# Shaping a nanobody interface with an allophanate hydrolase domain

The starting design is a nanobody whose three binding loops, CDR1 to CDR3, rest against an allophanate hydrolase C-terminal domain-containing protein from Actinomycetes. All structures and outcomes here are computed predictions, plausible but untested by experiment.

Target sequence: MSDDVVLMFVNGQAMRGGSLNDALAGARYLGAVRTAPRYRFFSFGDVFPGLARVAEGGWPVPGEIYEVSYTDLRENLLPREPAELELSVIELEDGRGSLSMVCRRPPVPGDPVREITAPGGWREHRSATADHL

Starting nanobody: QVKLEESGGGLVQAGGSLRLSCAASGRYFRYRSMGWFRQTPGKERELVAAIKAYGGSTHYADSVKGRFTISRDNAKSTVYLQMNSLKPEDTAVYYCAAENAGGKLGYWGPGTQVTVSS

Structure prediction before any mutation:
């Protein structure tokens, strides 16, 4: 019995160096890629980001792509993903489809949400942002 | 904004145990990495223990490894430090810290005093 794999795009804390990357320890890393220019990108409290599909004003958001088994998705990754995101299918810059987490809905009042415009995506956004006491 | 408040400090004999708690306010607690630091007068704060977001890995300073355990309860927005086999050199003010943007621990509580008598 083999466990089928799917293409999974990640561009937040599941990327290499992120706090969720260990959920992908059993997955095969395929490299850095970007989305098709159909998405905008938002920060939730600067803790995790989310993609949102748009009709206009989208840009190619950087991330990483993995081959992930359905077992790993069900047991290791999806249970740990933020409730503000949902599993969907996105378009990559090279025309491929991929699974990815996207914003479940527009942010509600009171959520700390800020658009990410850094061309390097979440990794650049995090490195440019620091809190001081 | 995240506000942190430590509790559970106090005076304890060497060899004893204490459990520190840190209550966190604000959104998205389960997705934040958390840590405990300690400081003695005249010295810089030092990392004691850290726990990555949402059931992630833990890390400990060598001086406490095997004696201290960091854990979290996401439902209560609380992080804990169980301190066993305490030594006089563990005497310090212990601070809870939370991850912010940039991946650094940028939010801090006011601290709680732990004093270990010989």

Numbering runs sequentially along each chain, not by an antibody scheme, and all mutations are in the nanobody. In CDR1, Tyr28 lies against target Phe44, Gly45, Phe48 and Glu84, while Tyr31 meets target Phe48 and Pro82 and hydrogen-bonds to the backbone of Ala83. Tyr54 in CDR2 engages target Arg80, and Glu99 in CDR3 forms a salt bridge with target Arg126. Each variant is compared with the template, the best design up to that point.

## CDR1 and the surface around target Phe48

The first variant combines Tyr31 to Asn, Ser33 to Gly and Tyr107 to Phe, and ranks worse. The model cannot place it reliably. Ser33 and Tyr107 have little or no contact in the template, so a likely cost is the loss of the Tyr31 ring from target Phe48 and Pro82.

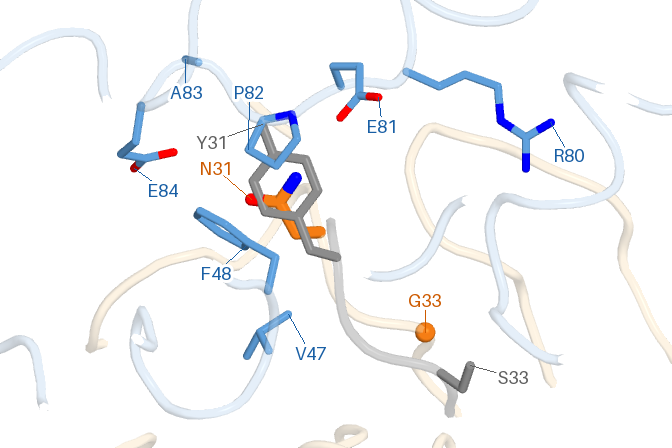
Tyr31 to Asn and Ser33 to Gly, with old side chains gray, new ones orange, and target residues including Phe48 and Pro82 blue. Here and below, any dashes link polar atoms that lie close in one sampled model; the description keeps to bonds found in a majority of the models.

Tyr28 to Asn with Asn100 to Lys is predicted to weaken binding. The pose becomes uncertain, perhaps because a small polar amide cannot cover target Phe44 and Phe48 as tyrosine does.

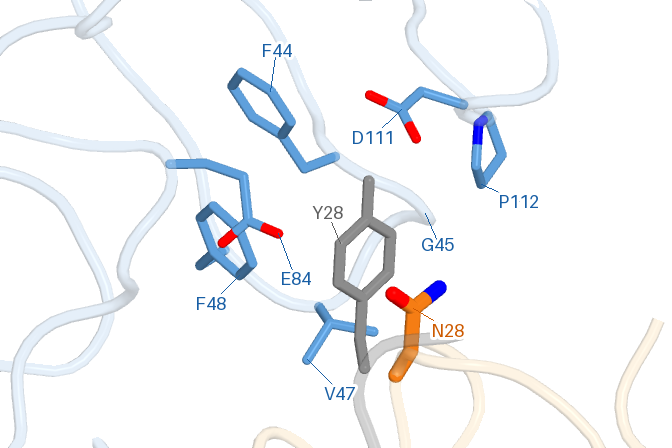
Tyr28 to Asn, overlaid on the template's pose, near target Phe44 and Phe48.

Changing Tyr31 to Val and Arg32 to Lys is predicted to be deleterious. No dependable arrangement emerges. Valine lacks tyrosine's reach and hydroxyl, and lysine may not reproduce arginine's packing against target Val47.

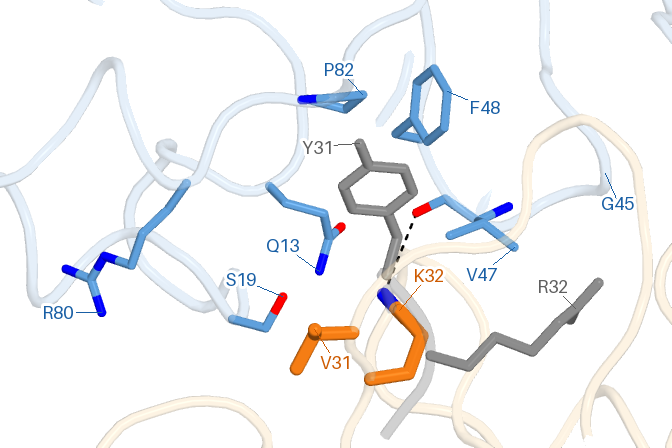
Tyr31 to Val and Arg32 to Lys beside target Val47, Phe48 and Pro82.

A variant carrying Tyr28 to Asp, Ser33 to Arg and Tyr54 to Glu is predicted to bind more weakly. Its position is unresolved, but trading packed rings for carboxylates plausibly costs nonpolar contact. The starting design remains the template.

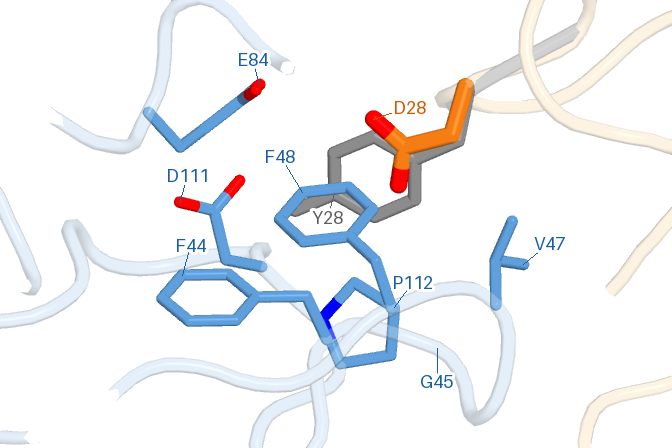
Tyr28 to Asp, overlaid on the template's pose, near target Phe44, Phe48 and Glu84.

## CDR3 and its neighboring loops

Asn100 to Gly together with Gly102 to Phe is predicted to strengthen binding. Gly102 originally makes a backbone hydrogen bond to target Arg126. Phe102 instead settles between the target loop spanning Gln13 to Gly18 and the helix bearing Trp122, Arg123 and Arg126, while the backbone of Gly100 now bonds to target Arg126.

The nanobody also shifts, so that Lys52 pairs with target Asp22, Arg32 bonds to the backbone of target Gly45, and Glu99 bonds to target Gln13. Burial of the new ring probably helps, although glycine's flexibility may matter too. This variant becomes the template.

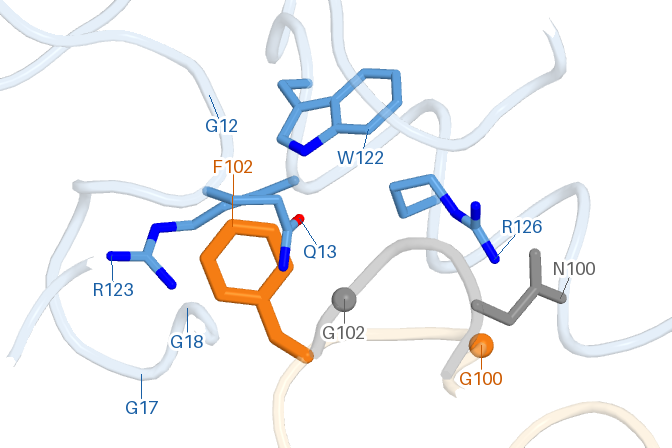
Gly102 to Phe and Asn100 to Gly near target Gln13, Trp122 and Arg126, with the old binder overlaid on the new pose.

Glu99 to Ser with Gly106 to Ser ranks far worse. The complex is no longer well defined. Serine is probably too short to keep the hydrogen bonds that Glu99 makes with target Gln13 and Ser19.

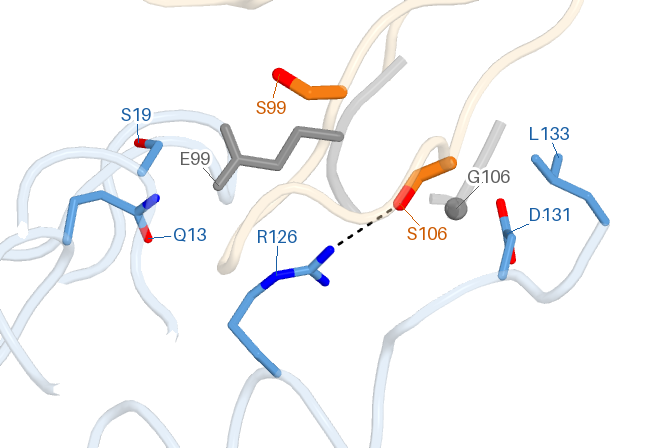
Glu99 to Ser and Gly106 to Ser with target Gln13, Ser19 and Leu133.

Pairing Tyr31 to Arg with Gly56 to Tyr is predicted to be severely damaging. The model finds no trustworthy placement. A flexible, charged arginine may be a poor substitute for a ring against target Phe48 and Pro82, and added bulk at position 56 may disturb CDR2.

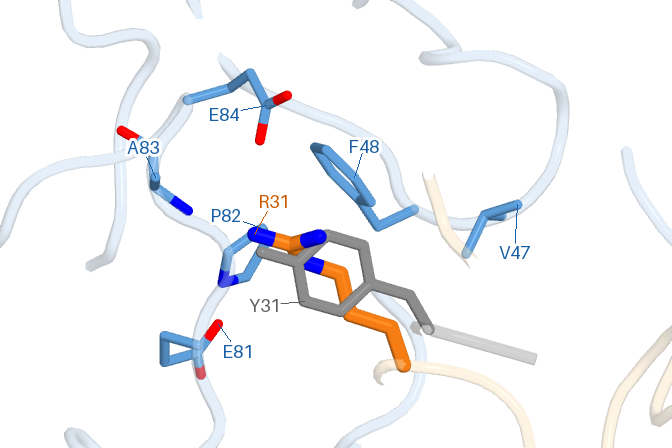
Tyr31 to Arg beside target Phe48, Pro82 and Ala83.

Ser33 to Asp with Gly103 to Ala is predicted to be beneficial. Where Gly103 only grazes target Gly17, Ala103 forms a hydrogen bond with it, backbone to backbone, possibly because alanine restricts the loop's shape. Position 33 remains in marginal contact with target Ser19. Elsewhere, Gly106 gains a backbone bond to target Asp131. Tyr54 picks up target Pro79 but loses its packing with Gln13 and Leu20 and its backbone bond to Arg80. Both mutations are carried forward.

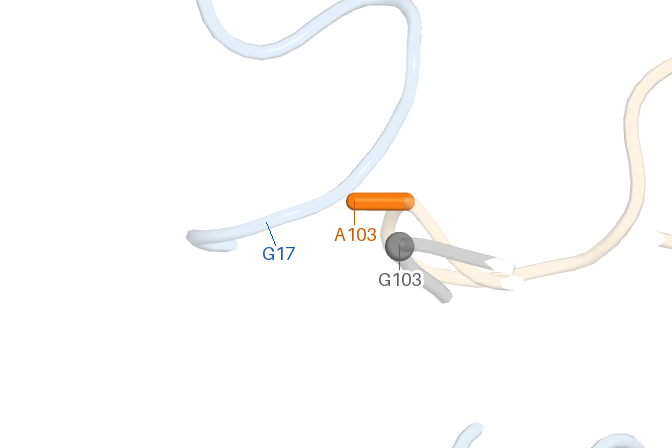
Gly103 to Ala beside target Gly17.

## Aromatic contacts across the three loops

With Tyr31 to His and Tyr54 to Ser, predicted binding is much weaker. The docking is uncertain. Histidine may not reach target Ala83 and Glu84, which both hydrogen-bond with Tyr31 in this template, and serine offers little surface to target Pro79 and Arg80.

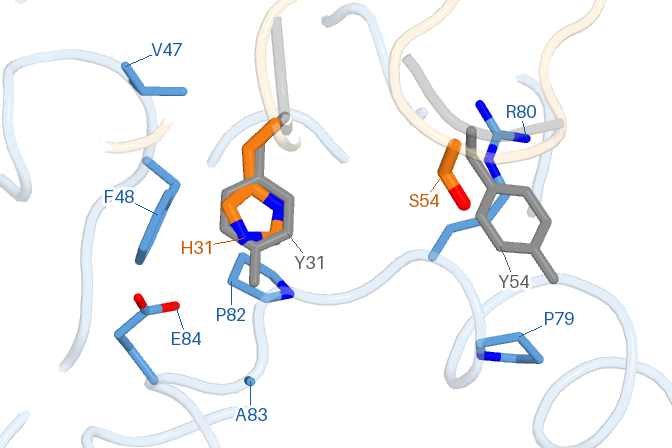
Tyr31 to His and Tyr54 to Ser near target Phe48, Arg80 and Pro82.

Tyr31 to Trp plus Tyr54 to Phe ranks far worse. Both positions stay aromatic, yet no reliable pose results. The larger indole may fit badly at position 31, where it also lacks tyrosine's hydroxyl.

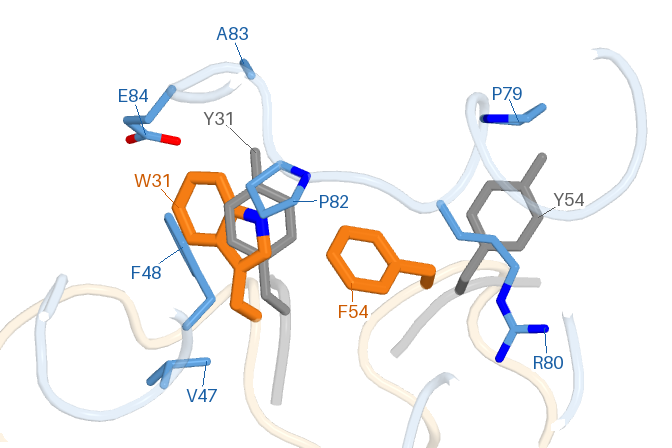
Tyr31 to Trp and Tyr54 to Phe near target Phe48, Pro79 and Pro82.

Mutating Phe102 to Tyr and Ala103 to Tyr is predicted to be strongly deleterious. Without a credible structure the cause is speculative, but a hydroxyl near target Met15 and Trp122, or a bulky ring beside target Gly17, could crowd the site.

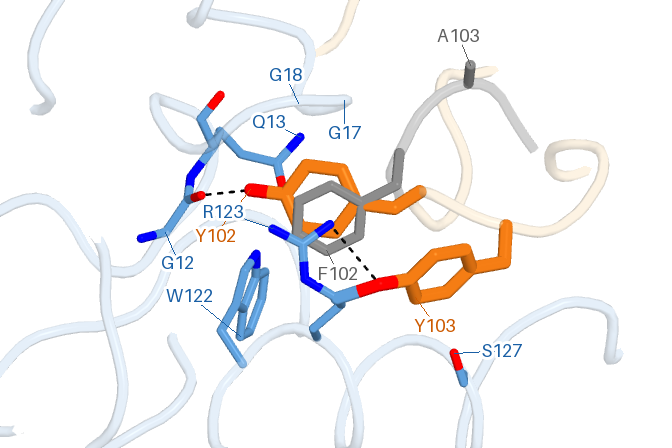
Phe102 to Tyr and Ala103 to Tyr near target Gly17, Trp122 and Arg123.

The combination of Tyr28 to Ile and Tyr31 to Trp is predicted to weaken binding greatly. The nanobody has no clear placement, suggesting that hydrophobicity alone does not satisfy the surface around target Phe48.

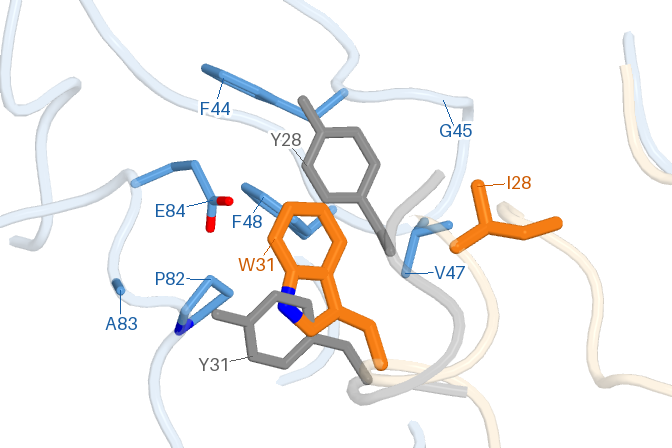
Tyr28 to Ile and Tyr31 to Trp, overlaid on the template's pose, near target Phe44, Phe48 and Pro82.

Together, Tyr28 to Leu, Tyr31 to Val and Glu99 to Asn rank far worse. The pose is again in doubt. Both tyrosine rings leave target Phe48, and the shorter asparagine may fall short of target Gln13 and Ser19.

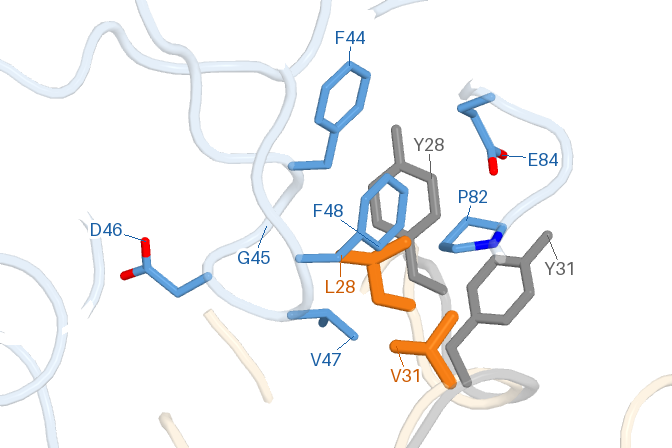
Tyr28 to Leu and Tyr31 to Val, overlaid on the template's pose, near target Phe44, Phe48 and Pro82.

A variant with Ala53 to Gly, Tyr54 to Phe and Leu105 to Met is predicted to bind much more tightly. Whereas Tyr54 rests on target Pro79 and Arg80, Phe54 nestles against target Gln13, Leu20 and Pro82 and recovers the backbone bond to Arg80. Gly53 only brushes the target, and Met105 makes no lasting contact. Lys52 gains packing with target Ser19 and Tyr107 with target Leu133, while Arg30 and Tyr31 lose their polar links to target Glu84.

Glycine may let the loop seat a nonpolar ring more comfortably, though no mutation is isolated. The result also suggests that Trp31 is the liability in the earlier variant containing Phe54. All three mutations enter the template.

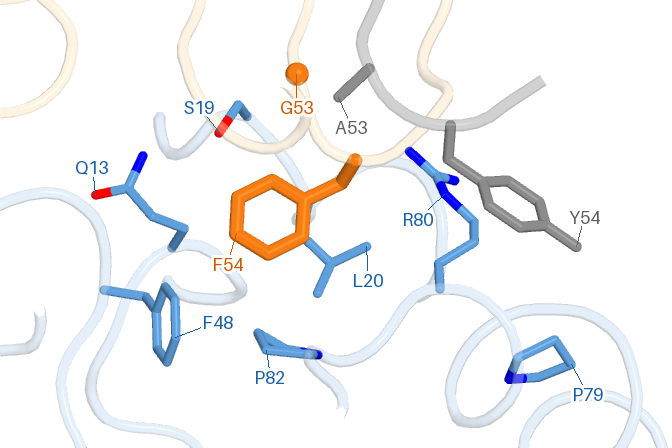
Tyr54 to Phe and Ala53 to Gly among target Gln13, Leu20, Arg80 and Pro82.

## The contact with target Leu133

Gly106 to Asn with Tyr107 to Asn is predicted to be highly damaging. Asn106 now touches target Leu133, but Asn107 loses the tyrosine's contact there, and Glu99 and Phe102 both disengage from target Gln13. An amide probably covers leucine less well than a ring does, and CDR3 may be distorted.

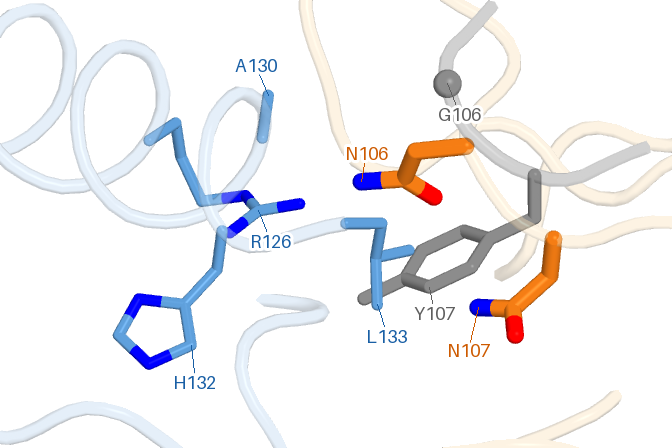
Gly106 to Asn and Tyr107 to Asn near target Ala130 and Leu133.

Phe54 to Tyr combined with Tyr107 to Arg ranks far worse. Tyr54 keeps the phenylalanine's contacts and adds target Ser19, whereas Arg107 has no stable hold on the target. Lys52 loses its packing with target Ser19, although Glu99 gains a salt bridge to target Arg126. Losing Tyr107 from target Leu133 is a plausible cause shared with the preceding variant, but the contacts do not fully explain so large a drop.

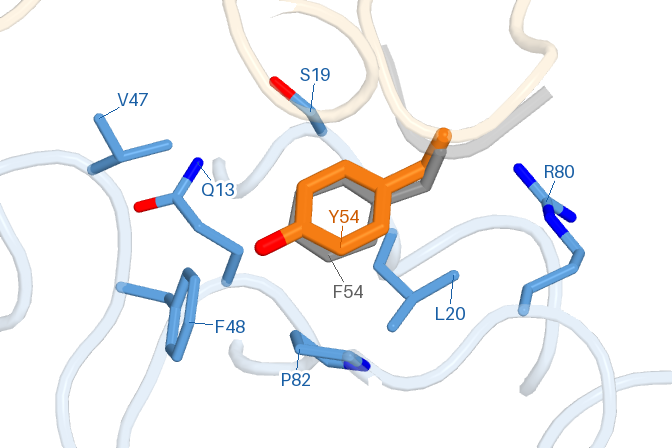
Phe54 to Tyr among target Gln13, Ser19, Leu20 and Pro82.

## The interface as a whole

The best design carries Ser33 to Asp, Ala53 to Gly, Tyr54 to Phe, Asn100 to Gly, Gly102 to Phe, Gly103 to Ala and Leu105 to Met. It ranks far better than the start, and its interface is modelled with confidence.

Final nanobody: QVKLEESGGGLVQAGGSLRLSCAASGRYFRYRDMGWFRQTPGKERELVAAIKGFGGSTHYADSVKGRFTISRDNAKSTVYLQMNSLKPEDTAVYYCAAEGAFAKMGYWGPGTQVTVSS

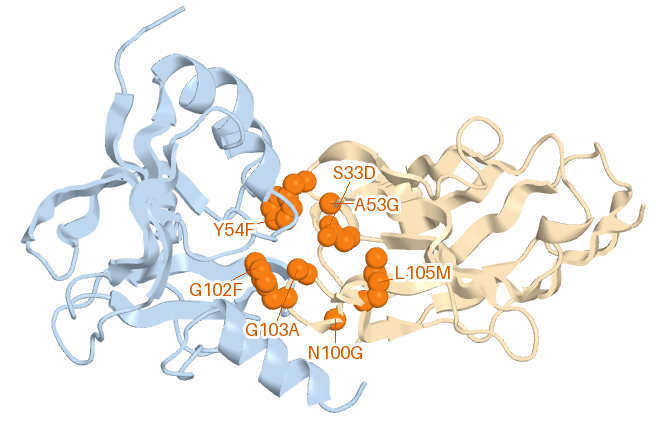
The final complex, with the target pale blue, the nanobody pale orange and side chains that differ from the start as orange spheres.

The predictions favor an interface carried by aromatic rings: Tyr28 and Tyr31 around target Phe48, Phe54 against target Leu20 and Pro82, Phe102 between target Gly17 and Trp122, and Tyr107 on target Leu133. Polar side chains support them, with Asp33 bonding to target Ser19, Lys52 to target Asp22 and Glu99 to target Gln13. Small residues at nanobody positions 53, 100 and 103 appear to suit the loops bearing the phenylalanines.

The predictions disfavor replacing either Tyr28 or Tyr31, even with another hydrophobic residue, as well as shortening Glu99, enlarging positions 102 and 103 together, or exchanging Tyr107 for an amide or charged side chain. Because every variant combines mutations, these preferences are inferred from patterns and are not established for any single position.